Designing a minibinder against a hemerythrin-like protein

The target is a hemerythrin-like domain-containing protein from a Syntrophomonadaceae bacterium.

Target sequence: MSQEVAAIYTGILEQVMRVEKLKRALSKQILTVKDKKRRLDLICKFLEYDLNKHQLFEQAAVIALSNGEDSIAQHIQALYEPFGDGELIERIRKELGYTHRFIQVMDKAKNQPELLSFTERRMVQEISKYVLAQCRLYTQLKA

Starting binder sequence: QSLELKDERFIQILLRYHFSELGIIGYDSKASDEFAKKQVKNYKKYKKENGLKNDLDAVEKFAKYMAKFY

All structures and binding outcomes described here are computed predictions, not measurements.

Mutant 1. D7S with Y27W versus the starting design, our first parent sequence: a large predicted advantage to the parent. The binder's loop residue D7 only grazes target Q3, whereas Y27 lies against target M17, E20, K21 and L141. The mutant cannot be placed reliably. Tryptophan may be too bulky here, but neither swap is tested alone.

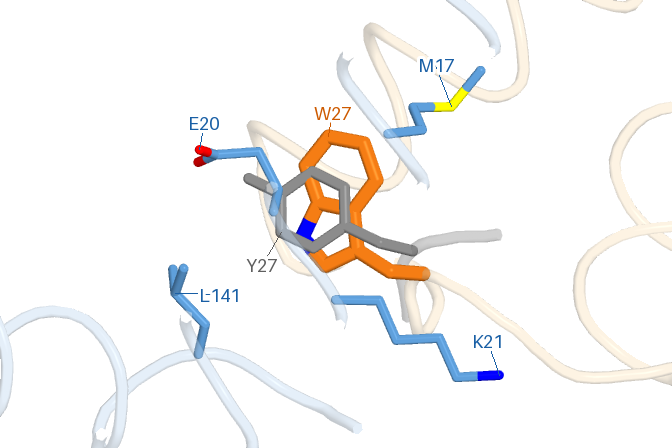
Y27W overlaid on the parent's pose, with the old side chain gray, the new one orange, and target M17, E20, K21 and L141 blue. These views use one predicted model apiece and draw its polar contacts as dashes; only those that persist from model to model count as bonds in the text.

Mutant 2. The predicted affinity of the E21M, G23F mutant sinks far below the parent's. E21, in the binder's first helix, sits near the like-charged target E20, and loop residue G23 brushes target K142. Methionine should remove that repulsion, yet no dependable binding mode emerges. Either swap could be responsible.

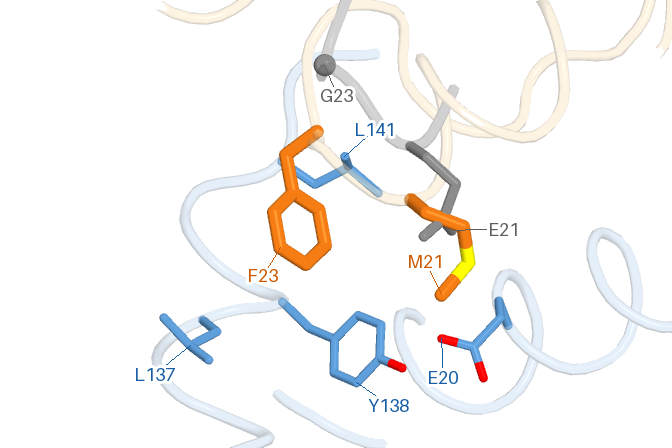
G23F and E21M with target E20, L137, Y138 and L141.

Mutant 3. Bearing H18N, the binder is predicted to bind far less strongly. H18, in the first helix, hydrogen-bonds to target H75. Asparagine can also form hydrogen bonds, but it is shorter and may not reach; the mutant's placement is too uncertain to tell.

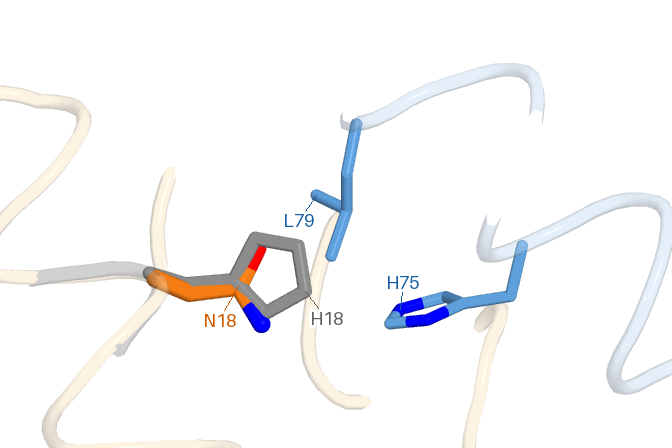
H18N overlaid on the parent's pose, with target H75 and L79.

Mutant 4. With G26V, the modelled association deteriorates sharply. This loop glycine makes a backbone-to-backbone hydrogen bond with target A143, while the valine mutant finds no convincing position. Valine branches close to the backbone and may suit the loop's shape poorly.

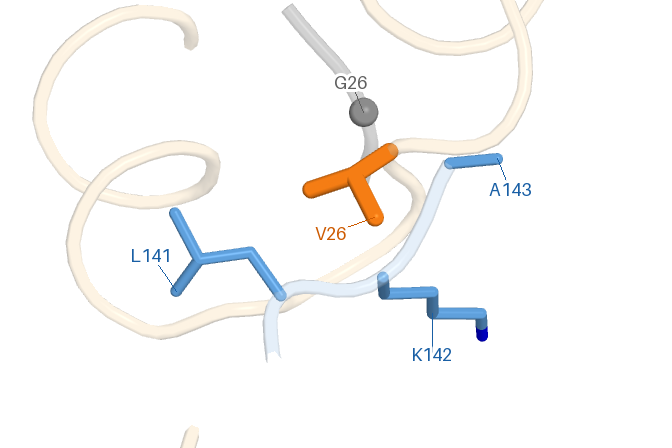
G26V overlaid on the parent's pose, with target L141, K142 and A143.

Mutant 5. G26P appears beneficial to predicted binding, and this mutant becomes the parent sequence. Proline rests against target A143, replacing glycine's hydrogen bond. Elsewhere, binder L14, Y27 and L56 lose touch with target T10, L141 and H75, respectively. Because proline's ring restricts the backbone, it may hold the loop in a useful shape that outweighs these losses.

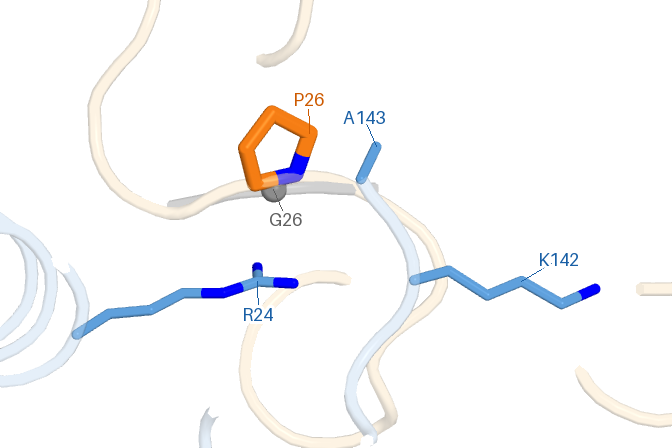
G26P with target R24, K142 and A143.

Mutant 6. Calculations indicate that F10M with Y17F favors complex formation, so both first-helix swaps join the parent sequence. M10 covers target A6, A7 and T10, as phenylalanine did. F17 keeps target L13 and M17 and adds L79, while binder L14 and L56 regain target T10 and H75. Dropping tyrosine's hydroxyl plausibly suits this nonpolar patch, although the credit belongs to the pair.

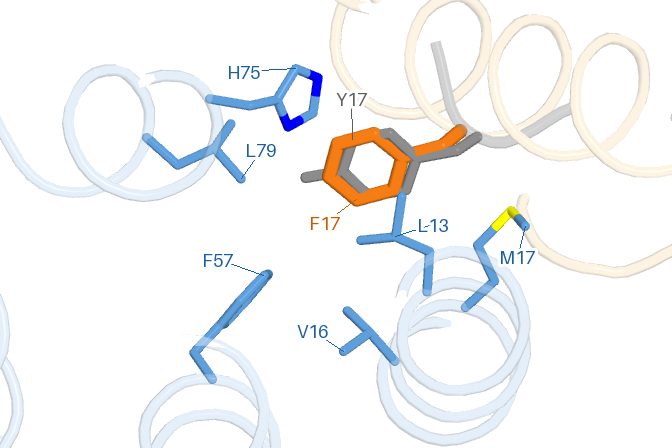
Y17F with target L13, V16, M17, F57, H75 and L79.

Mutant 7. D28Q versus the parent sequence: the predicted advantage goes heavily to the parent. In the binder's loop, D28 touches target M17, R18 and K21, with a backbone hydrogen bond to K21. Glutamine bonds to the backbone of target R18 instead and loses target M17; binder K6 also stops packing against target Q3. A short, negative side chain may better suit these positive neighbors.

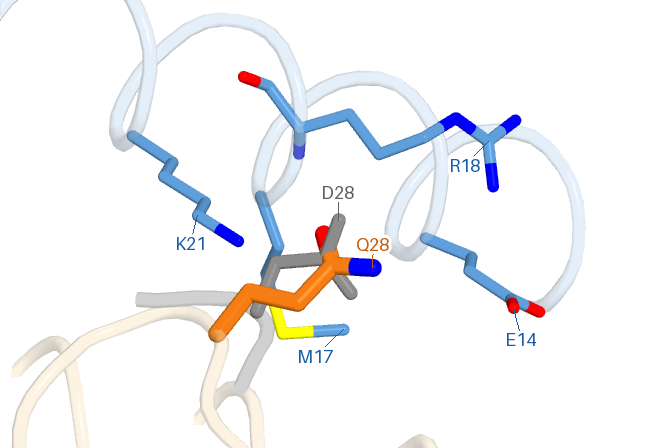
D28Q with target E14, M17, R18 and K21.

Mutant 8. The M10I mutant's computed affinity falls far below the parent's. Methionine lies across target A6, A7 and T10, whereas isoleucine leaves the binder without a well-defined placement. Branching near the backbone may prevent a close fit against these small residues.

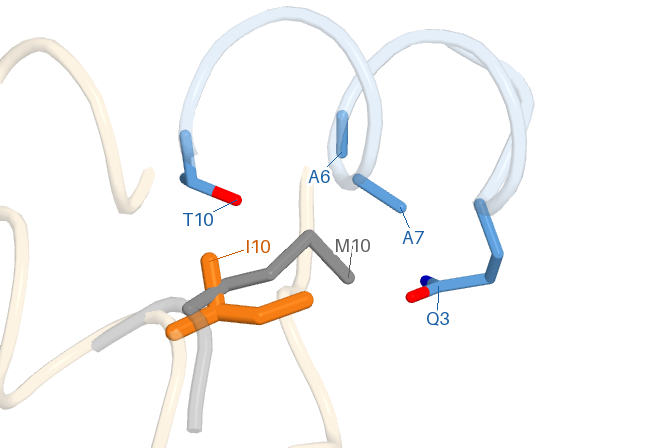
M10I with target Q3, A6, A7 and T10.

Mutant 9. Bearing R16F and D28Y, the binder is expected to bind much more weakly. R16, in the first helix, forms a salt bridge with target E14 and leans on target M17, while D28 sits by target R18 and K21. No reliable complex emerges. Lost charge complementarity is a plausible cause, though the two effects cannot be separated.

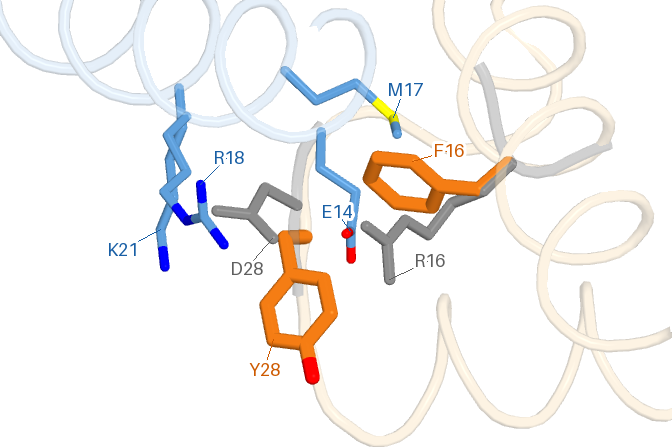
D28Y and R16F overlaid on the parent's pose, with target E14, M17, R18 and K21.

Mutant 10. With Q1M, the predicted association improves, and the swap is carried forward. Glutamine at the binder's N-terminus only skims target S71. Methionine settles against target D70 and Q74, and binder L3 now meets target S71. This extra packing may help anchor the terminal loop.

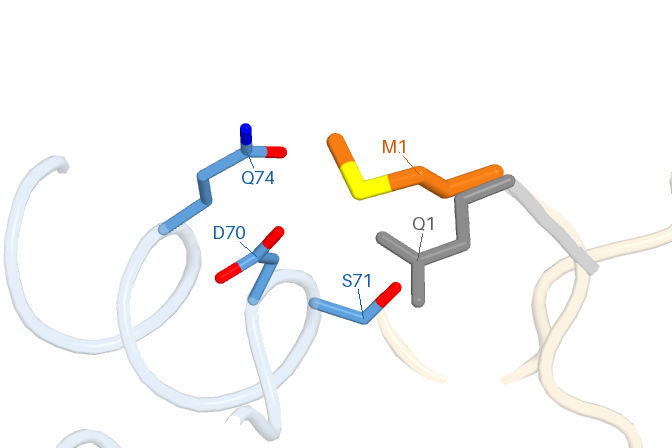
Q1M with target D70, S71 and Q74.

Mutant 11. I13V with P26G appears detrimental to predicted binding. In the first helix, valine keeps isoleucine's contacts with target T10 and E14. Glycine trades proline's packing against target A143 for a backbone hydrogen bond with target K142. Binder L3 moves from target S71 to S2, A6 and I72, binder K6 loses its hydrogen bond to target Q3, and binder L14 leaves target T10. A more flexible loop may contribute to the decline.

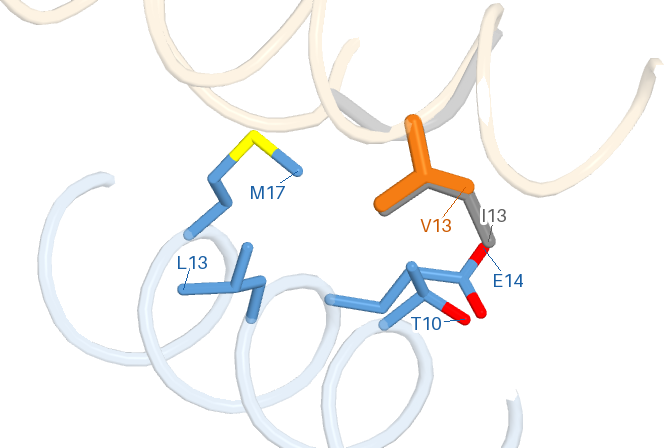
I13V with target T10, L13, E14 and M17.

Mutant 12. Calculations indicate that L5D with P26D strongly disfavors complex formation. Loop residue L5 lightly touches target Q3 and A6, while D5 holds no lasting contact. D26 exchanges packing against target A143 for a salt bridge with target R24, but the binder shifts: its L3 leaves target S71, and its E4 and K6 lose their backbone hydrogen bonds to target Q3. A new salt bridge need not repay losses elsewhere.

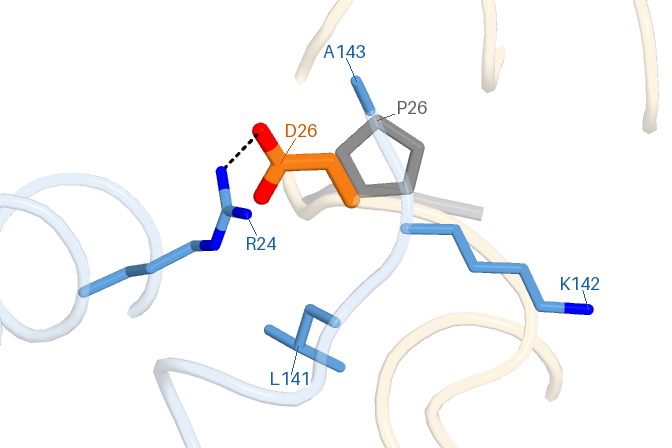
P26D with target R24, L141, K142 and A143.

Mutant 13. P26G alone versus the parent sequence: predicted advantage to the parent. Glycine recovers its backbone hydrogen bond with target A143. Binder L3 gains target S2 and I72, and binder F17 gains target H75, but binder L3 and N54 both lose target S71. The result supports the inference that proline's rigidity is worth more than glycine's hydrogen bond.

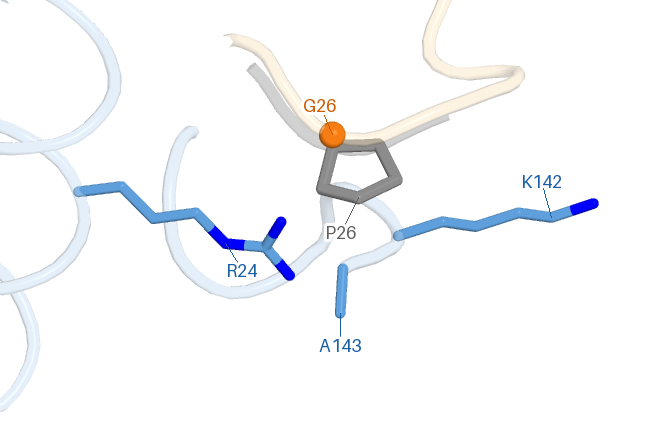
P26G with target R24, K142 and A143.

Mutant 14. The modelled affinity of the I13V, S20Q mutant drops far below the parent's. V13 still meets target T10 and E14. Further along the first helix, Q20 presses against target M17, which serine hardly reached, and binder Y27 loses that contact. Binder L3 also moves from target S71 to target M1, and binder Y70 gains a backbone hydrogen bond to target K142. Glutamine may be crowding out a more useful contact.

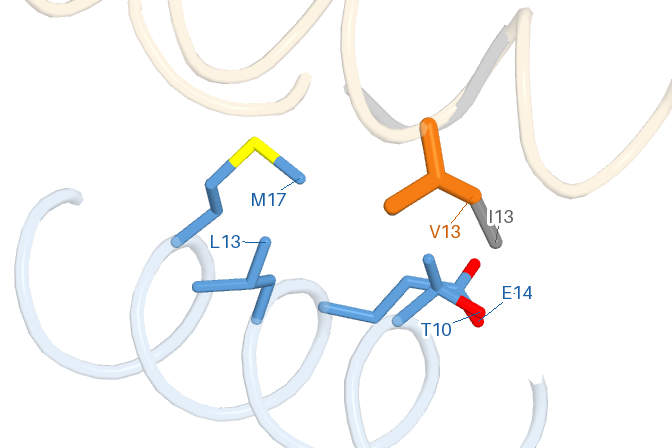
I13V with target T10, L13, E14 and M17.

Mutant 15. Bearing I13V and Y65E, the binder is predicted to hold the target far less tightly. V13 retains target T10 and E14, and position 65, in the binder's third helix, has no persistent target contact before or after. Binder L3 trades target S71 for S2 and I72, and binder H18 gains packing against target H75. Binder K6 loses its bond to target Q3, and binder L14 leaves target T10. Glutamate might disturb the binder's own fold, but the contacts do not explain so large a drop.

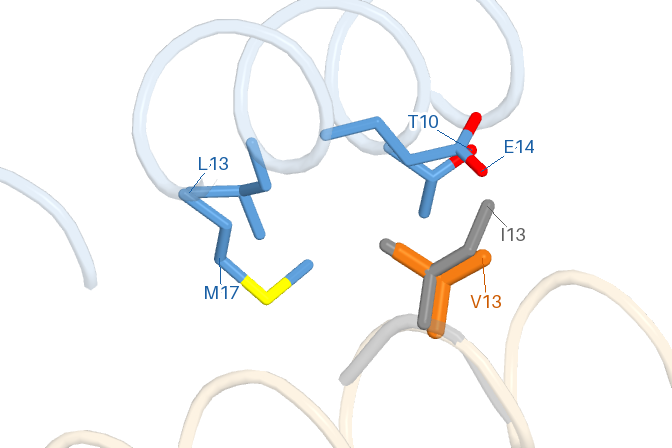
I13V beside target T10, L13, E14 and M17.

Mutant 16. With K6H, the computed association deteriorates greatly. K6, in the binder's N-terminal loop, lies along target Q3 and makes a backbone hydrogen bond to it. With histidine, the binder's position becomes uncertain, perhaps because a ring cannot pack as lysine's long, flexible chain does.

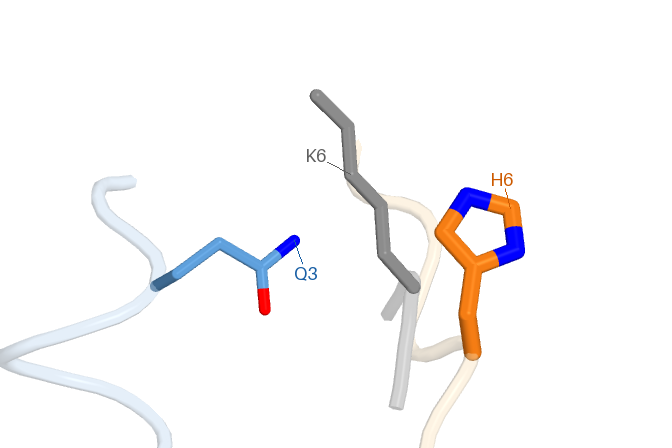
K6H with target Q3.

Mutant 17. M10L appears severely detrimental to predicted binding. Methionine's fit against target A6, A7 and T10 gives way to a poorly defined complex. Hydrophobicity alone seems insufficient: this surface accepts unbranched methionine or flat phenylalanine, but apparently neither branched leucine nor isoleucine.

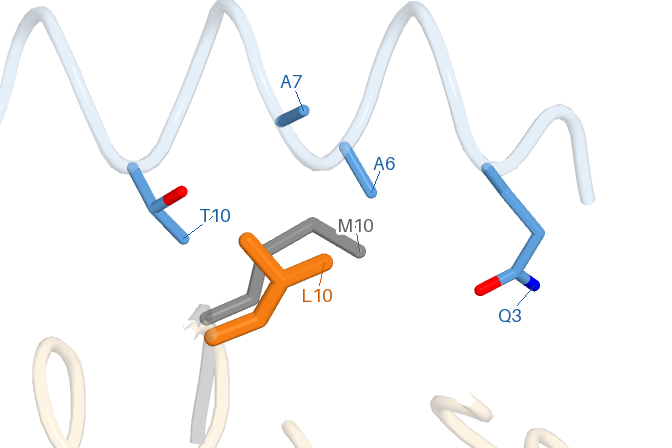
M10L with target Q3, A6, A7 and T10.

Mutant 18. Calculations indicate that I13V alone is roughly neutral toward complex formation, and the parent sequence stays. Valine, one carbon smaller, keeps the contacts with target T10 and E14. The losses in mutants 11, 14 and 15 therefore probably stem from the accompanying swaps, or from the combinations.

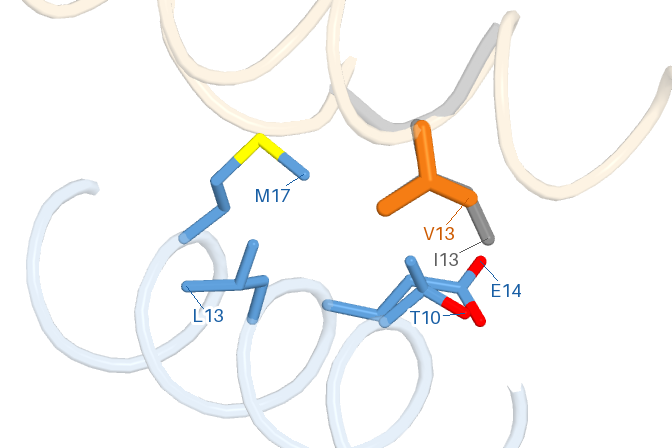
I13V alongside target T10, L13, E14 and M17.

The best design carries Q1M, F10M, Y17F and G26P. It is predicted to bind far better than the starting design, with a confidently modelled interface.

Final binder sequence: MSLELKDERMIQILLRFHFSELGIIPYDSKASDEFAKKQVKNYKKYKKENGLKNDLDAVEKFAKYMAKFY

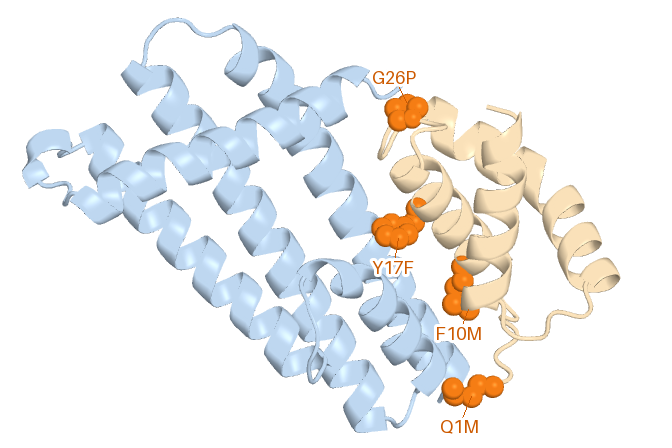
The final complex, with the target pale blue, the binder pale orange, and side chains that differ from the start as orange spheres.

What does this target want from a binder? The predictions favor a helix with closely fitted nonpolar side chains: methionine at position 10 against target A6, A7 and T10, isoleucine or valine at 13, and phenylalanine at 17 against target L13, M17 and L79. They also favor keeping the polar partners alongside, binder R16 for target E14 and binder H18 for target H75.

In the following loop, the favored design has proline at 26 against target A143, tyrosine at 27 against target M17, E20 and K21, and aspartate at 28 beside target R18 and K21. At the N-terminus, it has methionine at 1 against target D70 and Q74, and lysine at 6 along target Q3. Binder N54 and L56 add contacts around target S71, though alternatives there are untested.

The predictions argue against leucine or isoleucine at binder position 10, valine or glycine at 26, histidine at 6, asparagine at 18 and glutamine at 28. S20Q, Y65E, P26D and the new aromatic residues at 16, 23, 27 and 28 also warrant caution, although each is seen only alongside another swap.